Mutating a minibinder against a blue-light sensor domain protein

The target is the FAD containing sensors of blue-light domain protein from Stenotrophomonas maltophilia.

Target sequence: MLHAFAYSSHMSAGLSDETLRQIVSGSAAFNRRVDVTGALLVDGQRFFQYIEGPPDGLEAVRRRIQDSRSHAAVTPVLDMAIGARAVPYWAMTRIETGQIVVSGLVNARWDEFGHSVPGMDQLVGLLRPHFPRIGTVEPPRAPA

Starting minibinder: MDVYEENLEDLNFMARRLKDEDILRKFAGVSPEEYADFADALMKNYFENNLGADELSDEEKAEVLRQIEAHRDEVLAAMEKALAQ

In silico complex, binder last:
């Protein structure tokens, strides 16, 4: 049984690269303990984070997110059961990106539409270039 | 936990994820060697670009890379086993 949660938030002013690295490391350590995988997109002003895993583990991570002083104005876009992990390799991977990319994810459609969740497809598409290319096989796609 | 130990724990977690039955099934159209090379590249990329590799001594880096090689071998064996079913 798997669940997914995604949100955007405003980064606290003046976060250094060192502080951001510590935040990502701490998140990864916590996520490992509760079998949560995810990605954190950073555009210099906002976080966009997608996390997935067992419901109890995900709830624990969500509480940690709410309590964090690294950001404010946590605005959920996704909170649903899922059939398979979309970002299954990392406890937390950080991706630096631009404000247009994060705005696109915030404004995407995050409910089921046909056989997919369009926002999820958009997120996975953004992650694809970060996968190493091996032979002719493409990485797995997000669940339908 | 120090940076070295956190790197090892993160990579141990990735190695377990890369042996997950659902992931192996999705890569069933790929040779085990190609999947193992993908796993190796994924772990090395994460180590170099997301973990604190720049904070490690040369000796610590060498041990992390040795652990990734061991993980690659285990992932290869896991895929071979999954395809033999």
């Amino acid at each position: 049984m798997l669940h997914a949660f995604a949100y955007s938030s405003h980064m606290s002013a003046g976060l250094s690269d060192e502080t951001l690295r510590q935040i990502v490391s701490g998140s990864a350590a916590f996520n490992r303990r509760v079998d949560v995988t995810g990605a954190l997109l950073v555009d210099g002003q906002r976080f966009f984070q997608y996390i997935e895993g067992p419901p109890d583990g995900l709830e624990a991570v969500r509480r940690r997110i709410q309590d964090s002083r690294s950001h404010a104005a946590v605005t959920p876009v996704l909170d649903m059961a899922i059939g398979a992990r979309a970002v299954p390799y990392w406890a937390m991977t950080r991706i630096e990106t631009g404000q247009i990319v994060v705005s696109g994810l915030v404004n995407a459609r995050w409910d089921e539409f046909g056989h997919s969740v369009p926002g999820m497809d958009q997120l996975v598409g953004l992650l694809r270039p970060h996968f190493p290319r091996i032979g002719t096989v493409e990485p797995p796609r997000a669940p339908a | 936990m120090d940076v070295y130990e956190e790197n090892l724990e993160d990579l141990n977690f990735m190695a377990r994820r890369l042996k997950d039955e659902d992931i192996l099934r999705k890569f069933a159209g790929v040779s085990p060697e190609e999947y193992a090379d993908f796993a190796d590249a994924l772990m090395k990329n994460y180590f170099e670009n997301n973990l604190g590799a720049d904070e490690l001594s040369d000796e610590e880096k060498a041990e992390v890379l040795r652990q990734i090689e061991a993980h690659r071998d285990e992932v290869l064996a896991a895929m071979e086993k999954a395809l033999a079913q």

All the structures and binding outcomes described here come from computation rather than measurement.

The first candidate, Arg17Gln in the binder's first helix, is predicted to diminish binding. Arginine lies against the target's Arg85, Pro88 and Tyr89 and hydrogen bonds to the Pro88 backbone. Glutamine keeps the Pro88 interactions but no longer reaches Arg85 or Tyr89, and binder Ile23 also leaves Tyr89. Removing a positive charge beside Arg85 looks sensible, but the lost packing probably matters more. The starting design remains the best design so far.

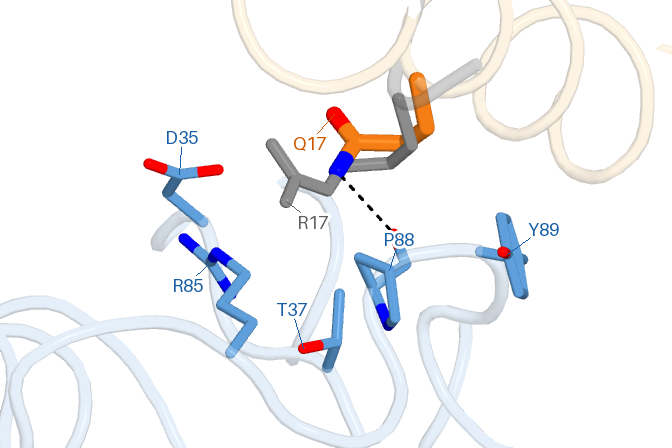
Arg17Gln, with the old side chain in gray, the new one in orange, and target residues including Arg85, Pro88 and Tyr89 in blue. The close-ups each come from a single predicted structure, whose polar contacts are dashed; the text follows the consensus of the predictions, so the two can differ.

Phe13Met, one turn earlier in the same helix, is strongly disfavored by the calculation. The phenylalanine ring rests on the target's Arg32, Thr37 and Ala91, whereas methionine misses Thr37. Binder Glu9 gains a salt bridge to Arg32, while Ile23 loses contact with target Tyr89. A thin, flexible chain seems a poor substitute for a broad ring here, and Phe13 stays.

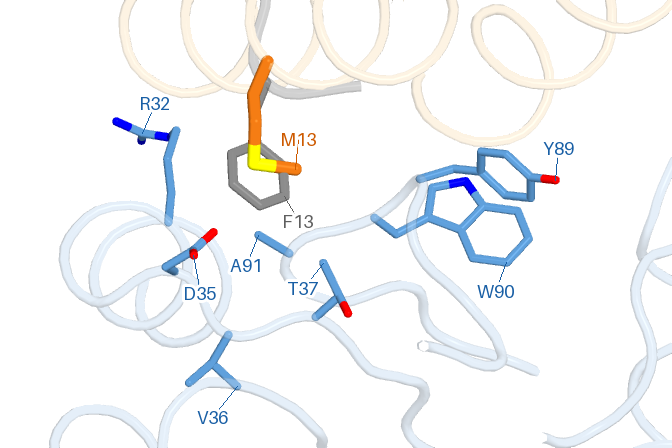
Phe13Met beside target Arg32, Thr37 and Ala91.

Asp10Glu, also in helix 1, is predicted to be neutral. Both acids pack against the target's Arg32 and form a salt bridge with it. The longer glutamate adds a hydrogen bond to the backbone of target Ala91, with no clear benefit. The charge appears to count for more than the length, and the mutation is not carried forward.

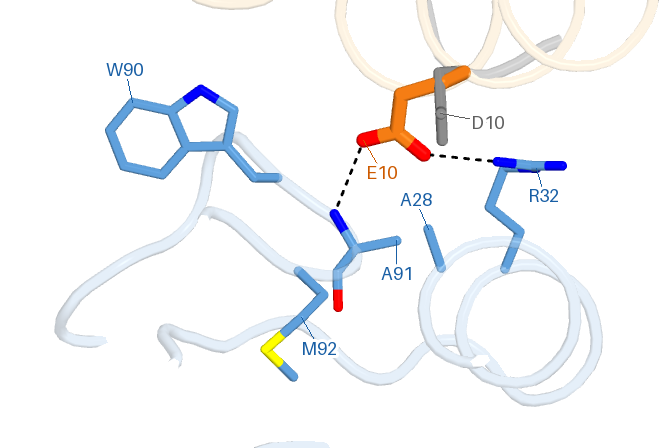
Asp10Glu with target Arg32 and Ala91.

In helix 3, Phe38Ile is predicted to be deleterious. Phenylalanine spans the target's Tyr89, Pro132 and Ile134, while isoleucine only grazes Pro132 and Arg133. Binder Ala41 loses its contact with Pro132 as well. Isoleucine is hydrophobic too, but it is probably too short to cover this patch, so the ring is retained.

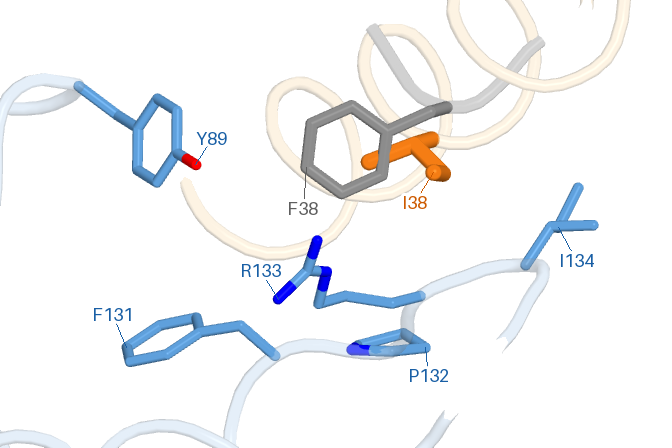
Phe38Ile among target Tyr89, Pro132, Arg133 and Ile134.

At the same position, Phe38Tyr leaves predicted binding about the same. Tyrosine preserves the packing on target Tyr89, Pro132 and Ile134 and adds a hydrogen bond to Tyr89. Elsewhere, binder Tyr35 meets Ile134 and binder Glu9 meets target Arg32. Taken with the isoleucine result, this suggests that the aromatic ring is what matters and the hydroxyl is optional. The design keeps Phe38.

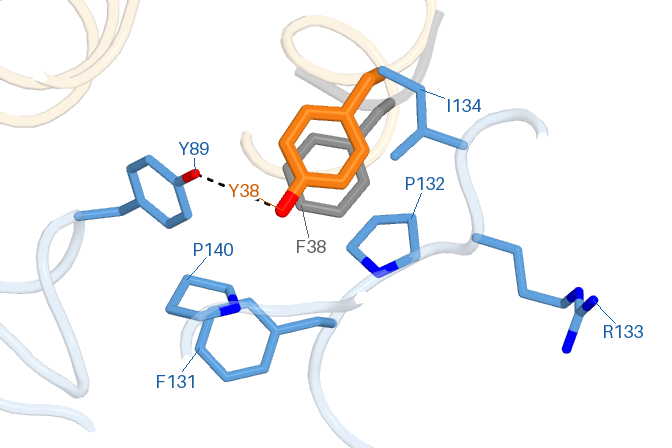
Phe38Tyr with target Tyr89, Pro132 and Ile134.

Asn49Thr, further along helix 3, is predicted to boost binding. Neither side chain makes a lasting contact with the target, so any effect is presumably indirect. Nearby, binder Tyr46 now packs against target Met92 and binder Asn50 against target Arg94, while binder Arg17 loses its packing on target Pro88. This end of the helix may settle differently, although the contacts do not establish the cause. This candidate becomes the best design so far.

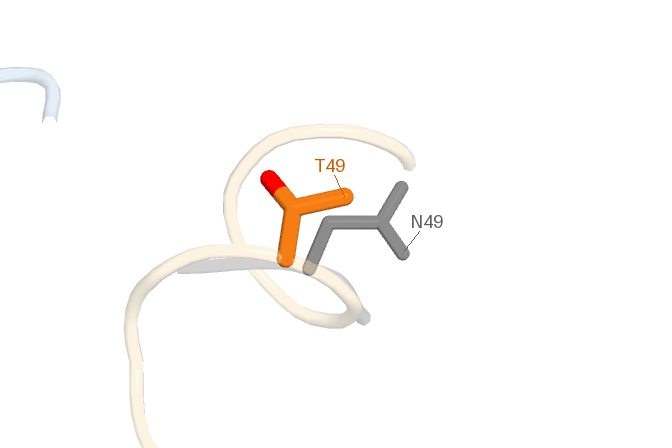
Asn49Thr, with no target residue near enough to be drawn.

Asp20Arg, in the loop after the binder's first helix, is predicted to diminish binding sharply. Neither residue holds a steady contact with the target, yet the binder shifts its pose. Its Arg17 gains a salt bridge to target Asp35, while its Ile23 and Tyr46 come away from target Tyr89 and Met92, respectively. Reversing the charge may disturb the loop or the way the binder sits, and the mutation is dropped.

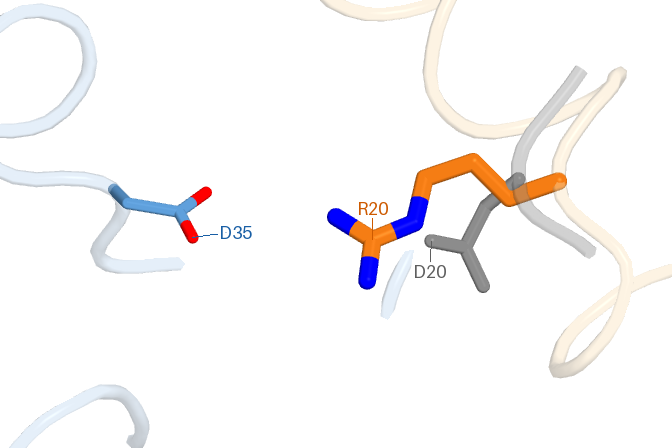
Asp20Arg and target Asp35.

The calculation neither favors nor disfavors Phe13Tyr in helix 1. In the best design so far, Phe13 touches the target's Arg32, Thr37, Trp90 and Ala91. Tyrosine gives up Trp90, keeps the rest and hydrogen bonds to target Asp35. Unlike methionine, it still covers Thr37, which supports the idea that this site suits a ring. With no clear gain, phenylalanine stays.

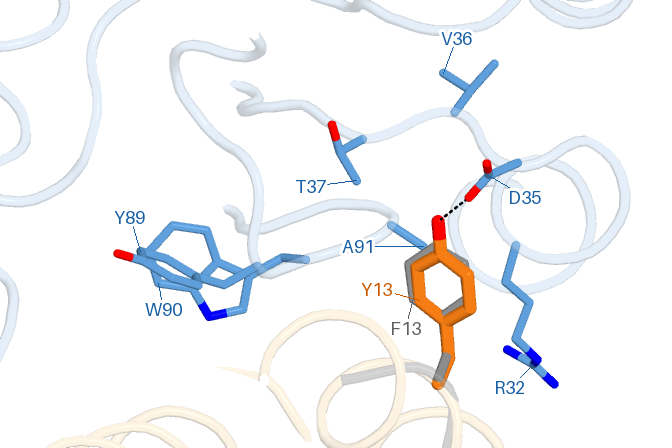
Phe13Tyr surrounded by target Arg32, Asp35, Thr37, Trp90 and Ala91.

Asp10Lys is predicted to be highly deleterious. The salt bridge from helix 1 to target Arg32 disappears, and lysine only brushes Ser25, Ala28 and Arg32. Binder Tyr46 also loses target Met92, and binder Asp54 loses its salt bridge to target Arg21. Since glutamate is tolerated here, the likely problem is placing a positive charge where the arginine had an acidic partner. Asp10 is retained.

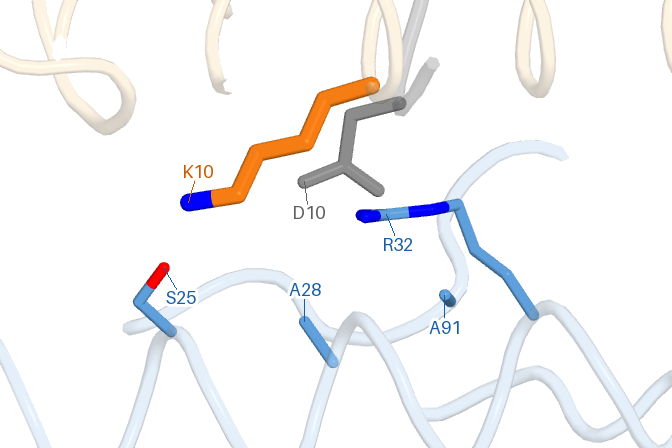
Asp10Lys near target Ser25, Ala28 and Arg32.

Tyr46His, in helix 3, is favored by the calculation. Tyrosine packs against the target's Trp90, Met92 and Thr93 and hydrogen bonds to the Met92 backbone. Histidine keeps only the packing on Trp90 and Thr93. A smaller polar ring may fit this spot more comfortably, but the contacts alone do not account for the improvement. The best design so far now carries both Asn49Thr and Tyr46His.

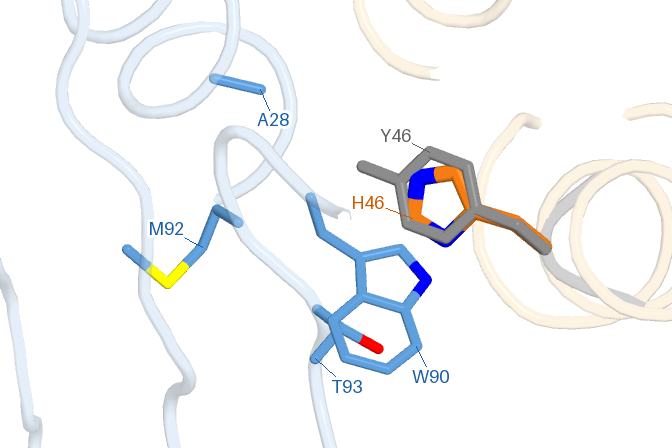
Tyr46His against target Trp90, Met92 and Thr93.

Glu55Ile, in the loop following helix 3, is predicted to have little effect. Glutamate forms a salt bridge with target Arg21 but also sits near the negative charge of target Glu18. Isoleucine has neither interaction and makes only glancing contact with Arg21. Losing an attraction and a repulsion together may roughly cancel out. The mutation is not adopted.

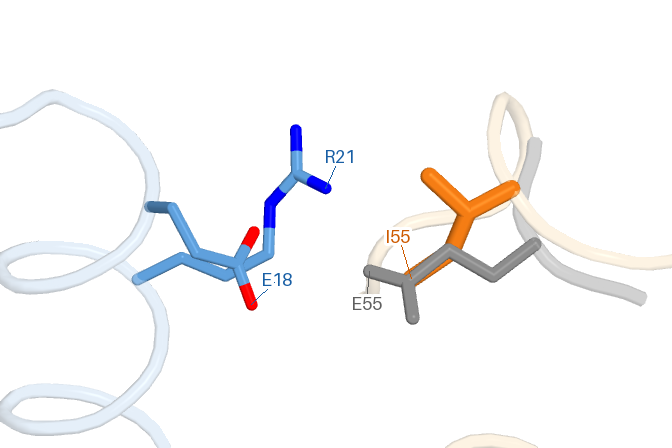
Glu55Ile next to target Glu18 and Arg21.

Back in helix 1, Leu18Phe is predicted to diminish binding. Both side chains pack against target Tyr89, but with phenylalanine present, the binder's Met14 and Ile23 lose their own contacts with that residue. Binder Phe27 picks up target Pro140. The larger ring probably crowds the group of side chains that shares Tyr89, so leucine stays.

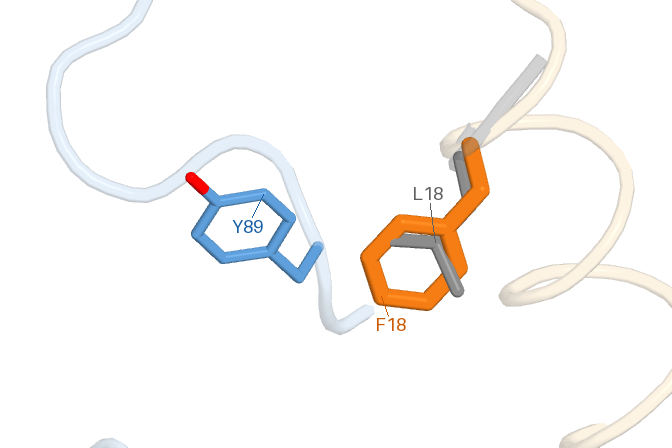
Leu18Phe beside target Tyr89.

Arg17Asn is disfavored by the calculation. In the best design so far, this arginine lies along the target's Thr37, Arg85 and Tyr89 and hydrogen bonds to the Pro88 backbone. Asparagine bonds to the backbones of Pro88 and Tyr89 but provides none of that packing. Binder Met14 and Ile23 also leave Tyr89, while binder Arg16 pairs with target Asp35. As with glutamine, backbone hydrogen bonding seems unable to make up for a shorter side chain, and the candidate is set aside.

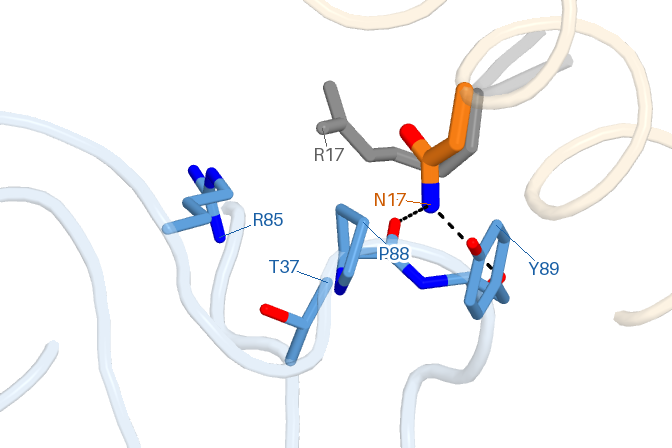
Arg17Asn with target Thr37, Arg85, Pro88 and Tyr89.

Glu6Pro, near the start of helix 1, is predicted to be deleterious. Glutamate forms a salt bridge with target Arg32, while proline hardly reaches Ser25 and Arg32. Binder Phe27 and Val30 gain contact with target Val137 and binder Arg17 with target Pro88, but binder Asn45 loses target Pro132. The missing charge is a plausible cause, and proline may also strain the helix. Glu6 is kept.

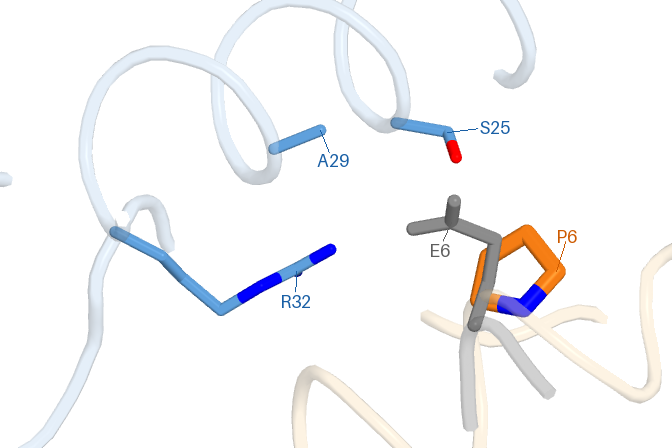
Glu6Pro near target Ser25, Ala29 and Arg32.

Glu6Val is predicted to diminish binding as well. Valine likewise trades the salt bridge for faint contact with target Ser25 and Arg32. Binder Glu9 pairs with Arg32 instead, but binder Asp54 loses its bridge to target Arg21. Because valine lacks proline's backbone constraint, the two results together point to loss of the acid as the shared problem. This mutation is also left out.

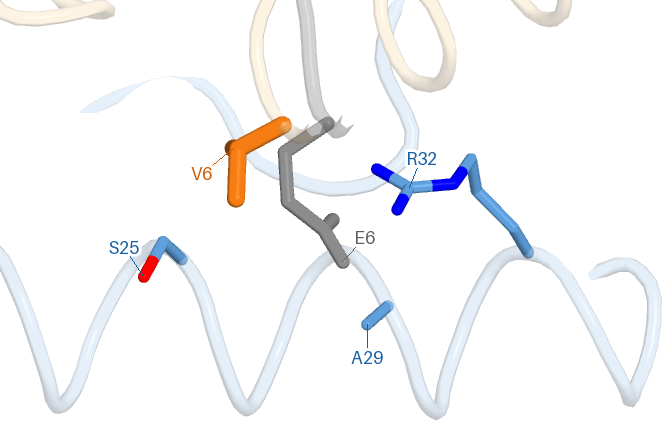
Glu6Val with target Ser25, Ala29 and Arg32.

In helix 2, Phe27Tyr is predicted to be neutral. Either ring packs against target Ile134, and tyrosine adds a hydrogen bond to target Tyr89. As at binder positions 13 and 38, the hydroxyl finds a partner without a clear payoff, perhaps because such a bond merely replaces one with water. The best design so far is unchanged.

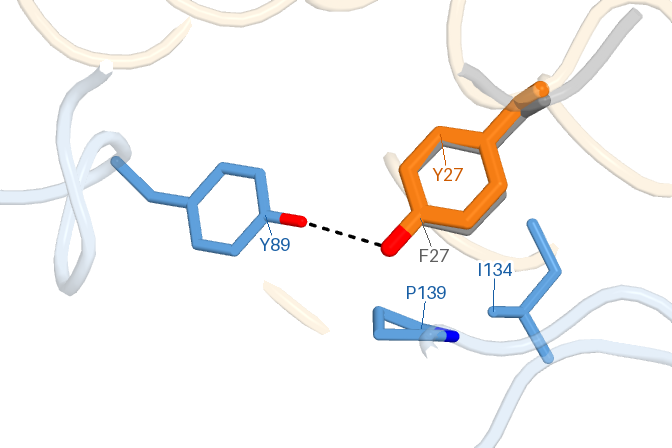
Phe27Tyr beside target Tyr89 and Ile134.

Glu80Lys, in helix 4, makes no clear difference to predicted binding. Neither residue has a persistent contact with the target, and the only change at the interface is that binder Met14 slips off target Tyr89. The charge at this position appears to matter little, and glutamate stays.

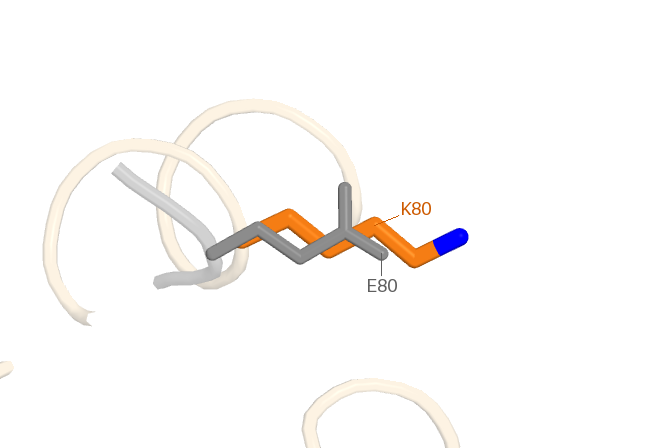
Glu80Lys, with no target residue close enough to appear.

Arg17Tyr is strongly disfavored by the calculation. Tyrosine packs against target Thr37, Arg85 and Pro88 and hydrogen bonds to Arg85, but gives up arginine's contact with Tyr89 and its bond to the Pro88 backbone. Elsewhere the binder gains contacts with target Asp35, Thr93 and Val137, while its Asn45 loses target Pro132. A rigid ring may be unable to follow arginine's path, though the contacts do not explain why the penalty is so large. The mutation is not kept.

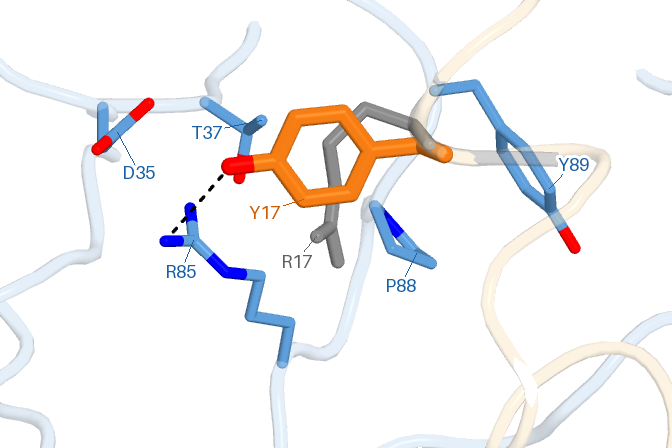
Arg17Tyr among target Thr37, Arg85, Pro88 and Tyr89.

Arg17Lys is predicted to be deleterious. Lysine remains against target Arg85, with the same clash of charges, and forms a salt bridge to target Asp35. However, it loses Thr37, Tyr89 and the Pro88 backbone bond, and binder Met14 and Ile23 come off Tyr89 too. Positive charge alone is evidently not enough. Every replacement tried here loses its packing on Tyr89, which suggests that arginine's reach and shape are what suit the site, and it stays.

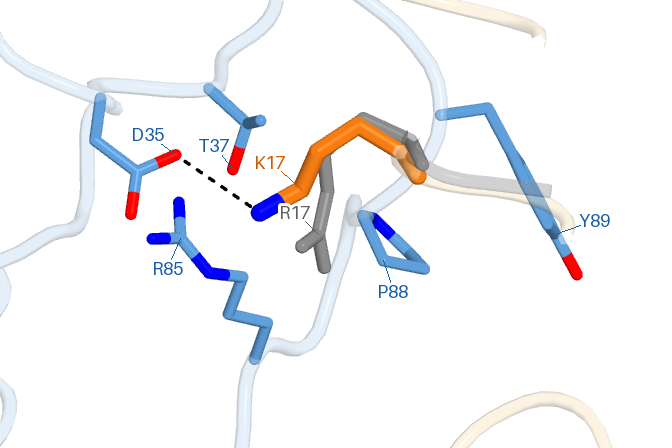
Arg17Lys with target Asp35, Thr37, Arg85, Pro88 and Tyr89.

The best design overall combines Tyr46His and Asn49Thr, and the calculation favors it over the starting design by a wide margin.

Final sequence: MDVYEENLEDLNFMARRLKDEDILRKFAGVSPEEYADFADALMKNHFETNLGADELSDEEKAEVLRQIEAHRDEVLAAMEKALAQ

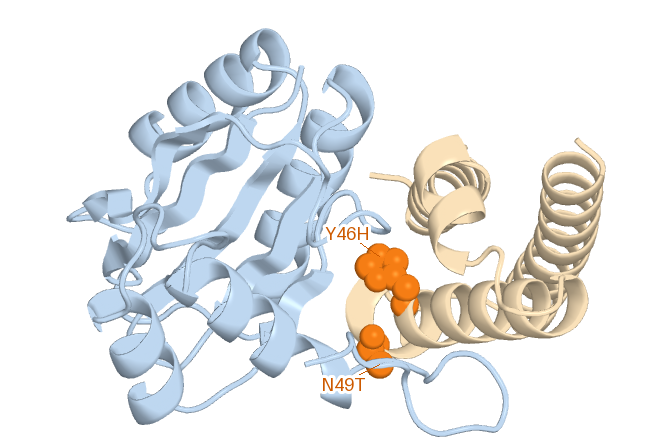
The whole final complex, with the target in pale blue, the binder in pale orange and the mutated side chains at positions 46 and 49 as orange spheres.

For this target, the predictions favor a binder that wraps hydrophobic side chains around the loop containing Tyr89 and Trp90 and the neighboring patch at Pro132 and Ile134. Binder Met14, Leu18, Ile23, Phe27, Phe38 and Leu42 supply much of that packing. Positions 13 and 38 do best with aromatic rings, either phenylalanine or tyrosine, and position 27 accepts both as well. Position 18 prefers leucine to the bulkier phenylalanine. At position 17, arginine is favored over every alternative tried, despite its closeness to the target's Arg85.

The predictions also favor acids facing target Arg32, with glutamate at binder position 6 and either aspartate or glutamate at position 10. The salt bridge from binder Glu55 to target Arg21 appears dispensable. In helix 3, histidine is preferred to tyrosine at position 46, against target Trp90 and Thr93, and threonine is preferred to asparagine at position 49, even without a steady contact of its own.

The changes the calculations argue most strongly against are lysine at binder position 10, methionine at 13, tyrosine at 17 and arginine in place of the loop residue Asp20. Extra hydrogen bonds and salt bridges bring no reliable predicted gain here, and they are a poor trade when they come at the expense of packing around the target's Tyr89.